# A Minibinder for a Stress-Response A/B Barrel Protein

The target was a stress-response A/B barrel domain-containing protein from Bacillota.

Target sequence: MIRHVVMWKFRPGTEAEQNRFFEGLRGLQGVIPQLLRCEVAVNVGKGNYDAVLVSDFASLQDLETYKNDPRHKAVSALCKSIREDRVAVDYEF

Starting binder: SHEEEEEARRELRRLLRYYLSLVERYENEGNFEKMKEALRYLLDEGEEDFRRFLDEEELRALKEMAESAKKPYEVFLVIYFLRAAVDENY

Predicted structure:
């Protein structure tokens, strides 16, 4: 299985858009079949990033299918308009 | 042509700014039904021009998302996708 982990830093003053983005990510679970698990959380500590996604897929191919789903593309478009930085790790488990 | 495409893009940006502002106002008023109505008007009014920047699958998915929207963020997602499609093709 594949775990897809993403962290973002957002532009100041975009809190409303950030919340819509988080709701959008959570809303894909149960809608896009390849998305097996989706957890979105805001950083409560002193780290460099504002939020994290932890998501699970059966394979790298399923992750790619998920990324190309129009519903995911809509959520991604919002993120691109408000993020300053994005880091991601995909690992097998 | 390039000139016709640029004119369409300019008109769509103006349309998107107007409806995004309108949807934000309806959200602040707590009026989800008016948010959905505004989104339907945007999709209808801009349909011919949006087809210049989106393929059939994308347009079908956006219309389905608009019709099935149950919460305010879903209305915004459609508008954000339309905006990105217009700007990314520029």
């Amino acid at each position: 299985m594949i775990r897809h982990v993403v962290m973002w830093k957002f532009r100041p003053g975009t809190e409303a858009e950030q919340n819509r983005f988080f709701e959008g990510l959570r809303g894909l679970q149960g809608v896009i079949p390849q998305l097996l698990r989706c957890e979105v959380a805001v950083n409560v500590g002193k780290g460099n990033y504002d939020a994290v996604l932890v998501s699970d897929f059966a394979s790298l191919q399923d992750l790619e299918t998920y990324k190309n789903d129009p519903r995911h593309k809509a959520v991604s478009a919002l993120c691109k308009s408000i993020r300053e930085d994005r880091v991601a790790v995909d690992y097998e488990f | 042509s390039h000139e016709e495409e640029e004119e369409a893009r300019r008109e769509l940006r103006r349309l998107l700014r107007y409806y995004l502002s309108l949807v934000e106002r309806y959200e602040n008023e707590g009026n989800f039904e008016k948010m959905k109505e505004a989104l339907r008007y945007l999709l209808d009014e801009g349909e011919e021009d949006f087809r210049r920047f989106l393929d059939e699958e994308e347009l079908r998915a956006l219309k389905e998302m608009a019709e099935s929207a149950k919460k305010p963020y879903e209305v915004f997602l459609v508008i954000y996708f339309l905006r990105a499609a217009v700007d990314e093709n520029y």

Every structure and outcome here was computed, and none was measured in a laboratory.

## The binder's tail and helix 3

The first variant changed A to V at position 61, N to Q at 89 and Y to F at 90. Binder A61 lay against target P70, while the two tail residues had no steady target contact. Predicted affinity increased greatly, and this design became the template for further changes.

V61 stayed on target P70, Q89 grazed target K80, and F90 rested on target K73 while its backbone hydrogen-bonded to K80. Binder R83 gained a hydrogen bond to target S81, although binder E24 came near the like-charged target E17. Anchoring the tail may have helped, but no change was tested alone.

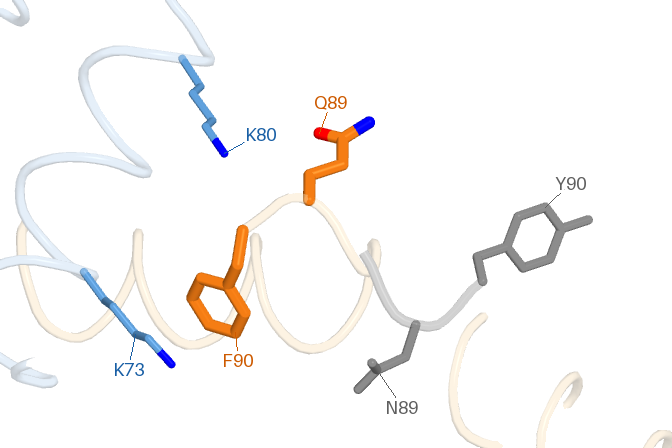
Binder Y to F at 90 and N to Q at 89 near target K73 and K80, with the old binder overlaid on the new pose; old side chains are gray, new ones orange and target residues blue. In every panel, a dashed line is a polar contact in that particular model; the description keeps to bonds found in a majority of the models.

## Around target R20 and the opposite helix

The next variant changed Y to K at position 73 and Y to D at 80, both in helix 4. Binder Y73 covered target R20, E23 and G24, and binder Y80 touched target R20 and L78, hydrogen-bonding to the arginine. The predicted effect was strongly negative, and no reliable pose emerged. Charged side chains probably could not replace two broad rings on this surface.

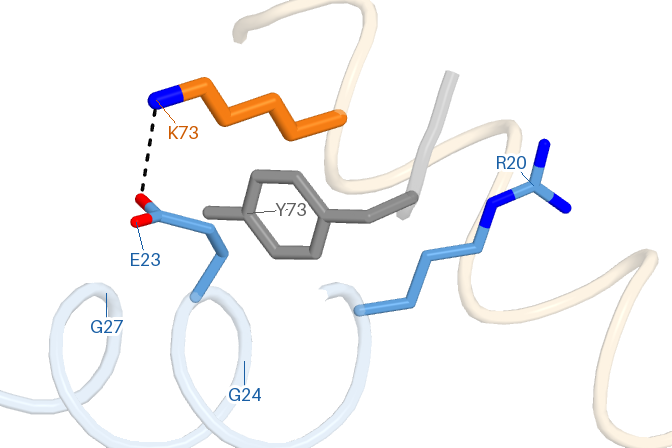
Binder Y to K at 73, with target R20, E23, G24 and G27.

Another variant changed E to D at position 27 and M to Q at 65. Binder E27 formed a salt bridge with target R20, and M65 leaned on target R71. The pair was predicted to diminish binding sharply. D27 kept the salt bridge, but Q65 only brushed R71. Polar glutamine may have suited the arginine's hydrocarbon stem less well than methionine, though the shorter acid could also have contributed.

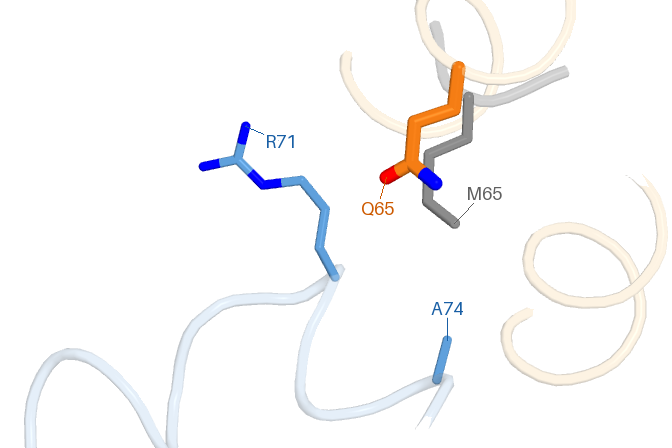
Binder M to Q at 65, with target R71 and A74.

Three changes followed: E to K at position 58, Y to K at 73 and F to E at 81. In the template, E58 paired with target K73, Y73 lay across target R20, E23 and G24, and F81 covered target P70 and A74. Predicted affinity decreased steeply, and the binder could not be placed with confidence. Likely costs were a positive charge facing the target's lysine and the loss of two aromatic contacts.

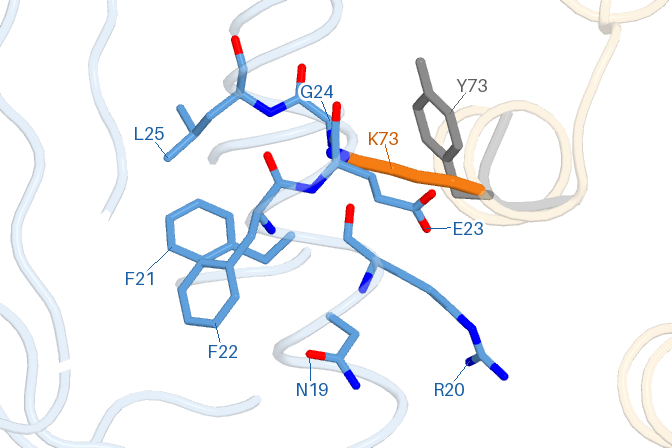
Binder Y to K at 73, overlaid on the earlier design's pose, with target residues N19 through L25.

The fifth variant changed E to Y at position 24, F to E at 76 and F to Y at 90. Binder E24 sat near target E17, F76 rested on target R20, and F90 contacted target K73 and K80. The predicted effect was large and negative, with no dependable pose. Any relief of charge repulsion was apparently outweighed, perhaps by losing the ring against R20.

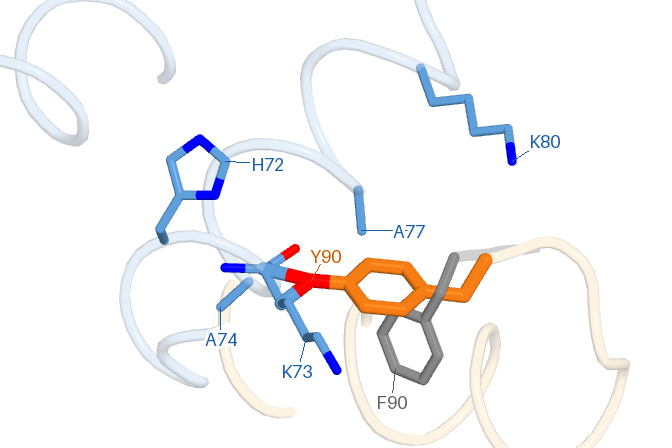
Binder F to Y at 90, with target H72, K73, A74, A77 and K80.

Next came E to Y at position 27 and Y to F at 80. These binder residues supplied a salt bridge and a hydrogen bond, respectively, to target R20, and Y80 also touched target L78. The variant was predicted to diminish binding greatly, and its pose was uncertain. Removing both the carboxylate and the position 80 hydroxyl may have deprived the arginine of polar partners that added ring surface could not replace.

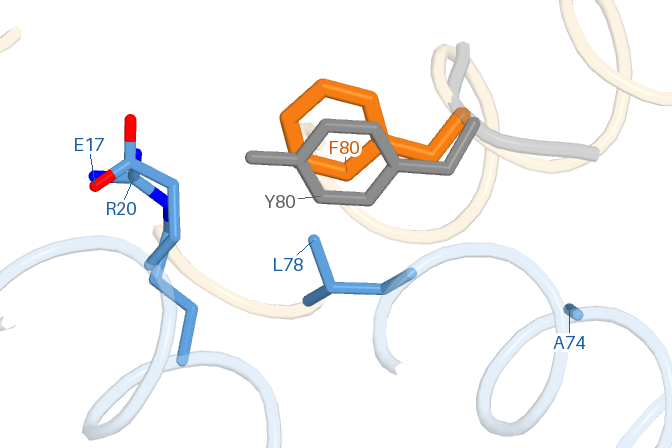
Binder Y to F at 80, with target E17, R20, A74 and L78.

## Along helix 4

The seventh variant changed S to T at position 68 and F to Y at 81. Binder S68 had no steady target contact, whereas F81 lay on target P70 and A74. Predicted affinity increased, and both changes entered the template. T68 still made no lasting contact, while Y81 touched target K73 as well as P70 and A74. Tyrosine plausibly suited a nonpolar patch with a charged rim, though an indirect effect of T68 remained possible.

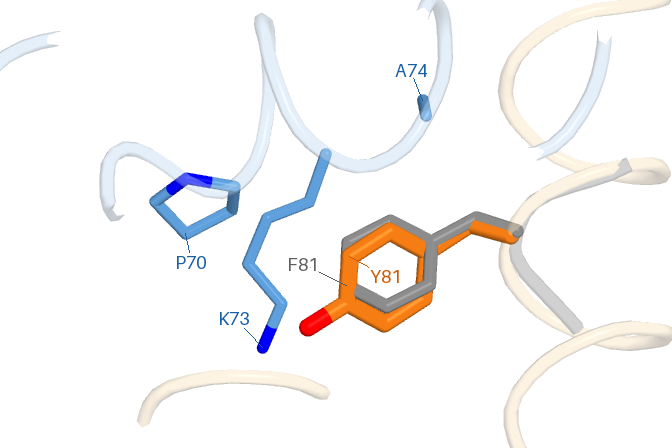
Binder F to Y at 81, with target P70, K73 and A74.

This template then received V to A at position 61, F to V at 76 and A to E at 84. Binder V61 touched target P70, F76 touched target R20, and A84 grazed target A77. The predicted effect was heavily negative.

A61 and V76 kept their partners, and E84 lay against target A77 and K80, forming a salt bridge with the lysine. Binder M65 and L77 also gained contacts with target P70 and L78, respectively. However, binder Y73 and Y80 both lost hold of target R20. The smaller residue at 76 may have loosened that cluster by more than the new contacts could repay.

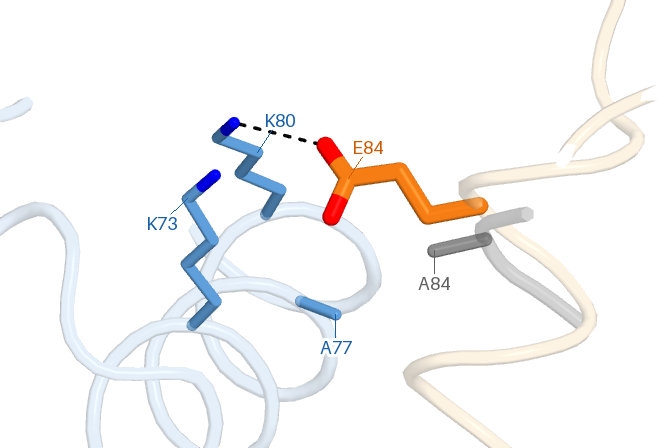
Binder A to E at 84, with target K73, A77 and K80.

A further variant changed F to N at position 76, Y to L at 80 and R to T at 83. Binder F76 and Y80 both contacted target R20, Y80 also reached target L78, and R83 hydrogen-bonded to target S81. Predicted affinity decreased markedly, and no trustworthy pose was found. Giving up two rings and two hydrogen bonds probably left too little to hold helix 4 on the target.

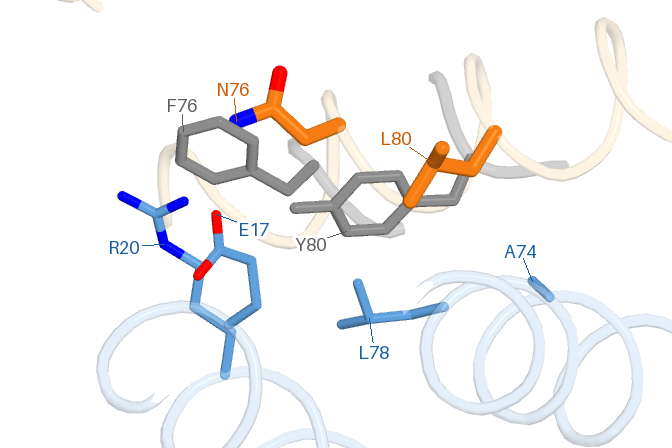
Binder Y to L at 80 and F to N at 76, with target E17, R20, A74 and L78.

The tenth variant changed F to M at position 76 and Y back to F at 81. The template's F76 rested on target R20, and its Y81 on target P70, K73 and A74. These changes were predicted to diminish binding substantially. Both new residues kept the same partners, but binder Y80 no longer packed against R20, and binder R83 lost its hydrogen bond to target S81. Flexible methionine may have supported the arginine less well than a flat ring, although the missing hydroxyl at 81 could also have mattered.

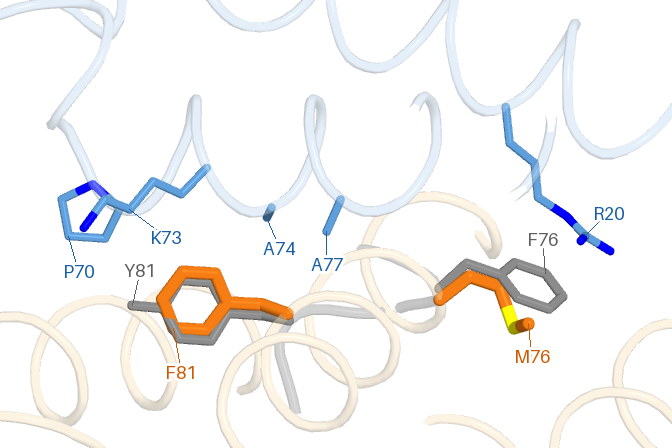
Binder Y to F at 81 and F to M at 76, with target R20, P70, K73, A74 and A77.

Another combination changed Y to K at position 73, Y to V at 80 and F to W at 90. Binder Y73 spanned target R20, E23 and G24, Y80 bridged target R20 and L78, and F90 lay by target K73 and K80. The predicted effect was again strongly negative, without a credible pose. Losing both tyrosines was the likeliest cause, so little could be learned about tryptophan in the tail.

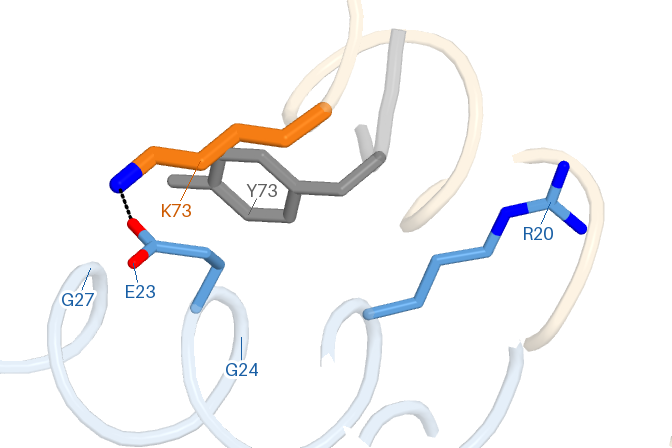
Binder Y to K at 73, with target R20, E23, G24 and G27.

The twelfth variant changed Y to I at position 73 and L to Q at 77. Binder Y73 covered target R20, E23 and G24, while L77 sat on target A74 and V75. Predicted affinity decreased greatly, and the pose became unreliable. Glutamine probably fitted the nonpolar patch poorly, and branched isoleucine may not have lain over the glycine as a ring could.

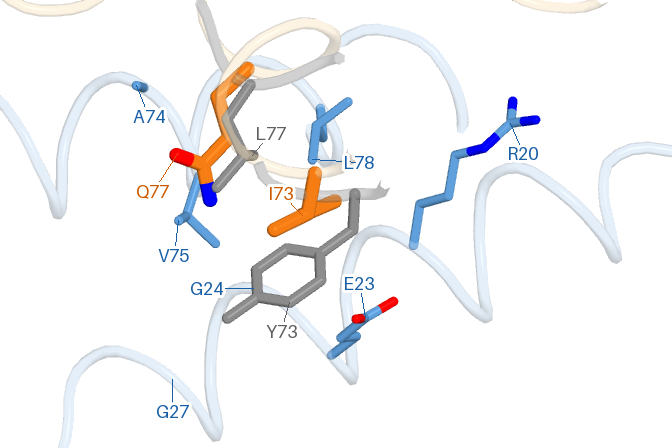
Binder Y to I at 73 and L to Q at 77, with target R20, E23, G24, G27, A74, V75 and L78.

## Helix 1 and the approach to helix 3

The next variant changed E to P at position 3, L to V at 54 and E to D at 58. Binder E3 and L54 had no steady target contact, and E58 by now only grazed target K73. The set was predicted to boost binding and was carried forward. P3 and V54 stayed out of contact, but D58 lay against target P70 and formed a salt bridge with target K73. The shorter acid may have held its charge in a better place, though the other changes could have acted through the fold.

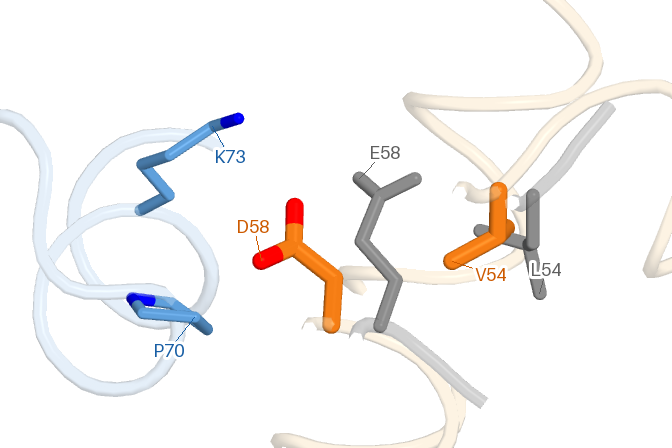
Binder E to D at 58 and L to V at 54, with target P70 and K73.

Then came L to F at position 20 and D to P at 55, where neither binder residue had touched the target consistently. The predicted effect was positive, and this variant became the template. F20 just reached target R20, and P55, in a loop, made no steady contact. Binder E24 no longer sat near target E17, while binder Y80 lost its packing against R20 but kept the hydrogen bond. Reduced repulsion or a stiffer loop may have helped, but the contacts did not clearly explain the gain.

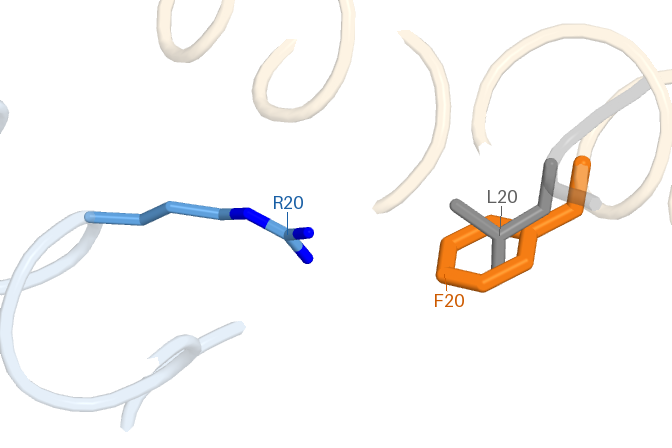
Binder L to F at 20, with target R20.

## Position 61 and the rings of helix 4

The following variant changed V to I at position 61, Y to A at 73 and A to Q at 84. Binder V61 touched target P70 and R71, Y73 covered target R20, E23 and G24, and A84 grazed target A77. Predicted affinity decreased.

I61 kept both partners, and Q84 settled on target A77. A73 still touched target R20 and E23 but no longer G24. Binder K71 gained a salt bridge with target E23, and binder L77 and Y80 gained contacts with target L78 and A77, respectively. These additions may have partly offset the missing ring.

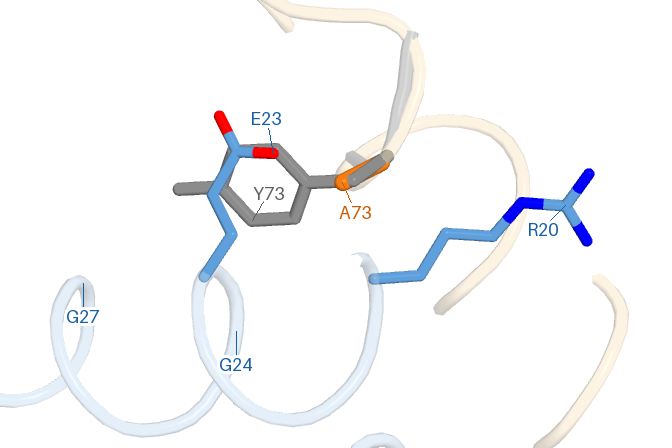
Binder Y to A at 73, with target R20, E23, G24 and G27.

V to I at position 61 was also combined with F to K at 76. The template's V61 lay on target P70 and R71, and its F76 on target R20. This pair was predicted to diminish binding severely.

I61 touched only P70, K76 made no steady contact, and binder Y80 lost its hydrogen bond to R20. Binder K71 paired with target E23, and binder Q89 formed a backbone hydrogen bond with target K80. Lysine probably could not stand in for a ring beside the positively charged arginine.

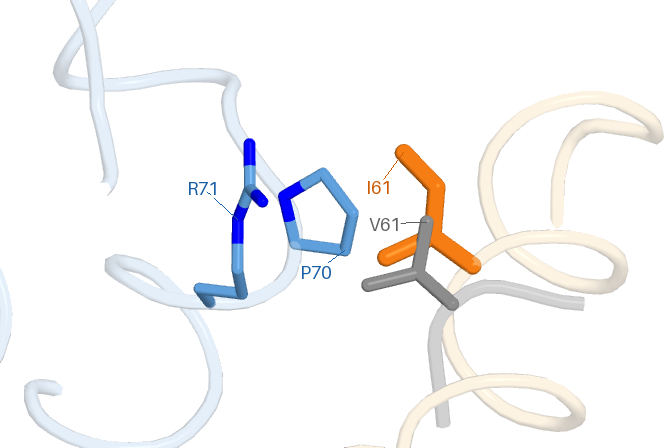
Binder V to I at 61, with target P70 and R71.

## What this target wants from a binder

The best design was the fourteenth variant, whose interface was confidently modelled and whose predicted affinity was far above that of the start. It carried P3, F20, V54, P55, D58, V61, T68, Y81, Q89 and F90 as its new residues.

Final binder: SHPEEEEARRELRRLLRYYFSLVERYENEGNFEKMKEALRYLLDEGEEDFRRFVPEEDLRVLKEMAETAKKPYEVFLVIYYLRAAVDEQF

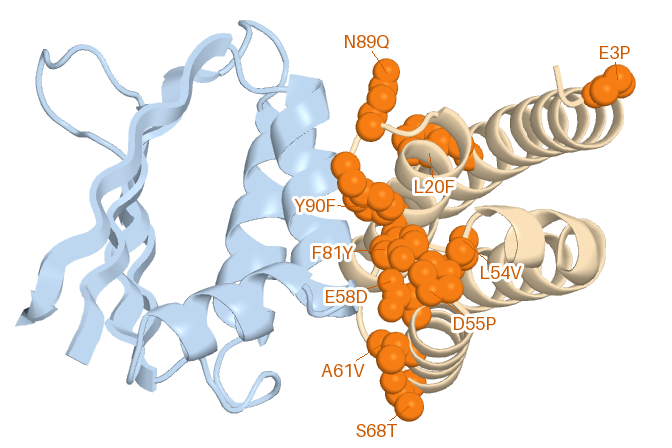
The final complex, with the target in pale blue, the binder in pale orange and side chains that differ from the start as orange spheres.

The predictions favored surrounding target R20 with rings and polar partners: binder Y73 and F76 for packing, Y80 for a hydrogen bond and E27 for a salt bridge. Y73 also covered target E23 and G24, and Y80 reached target L78.

On the target's other helix, they favored nonpolar side chains, with binder L77 on target A74 and V75, V61 on P70 and R71, and M65 on R71. Around target K73 they favored an acid, binder D58, and the rings of binder Y81 and F90.

Because changes came in groups, these single-position preferences remained inferences. Still, every variant that replaced binder Y73, F76 or Y80 lost predicted affinity, even when it gained a salt bridge elsewhere. The predictions also argued against glutamine at binder positions 65 and 77, and against lysine facing the target's positive charges.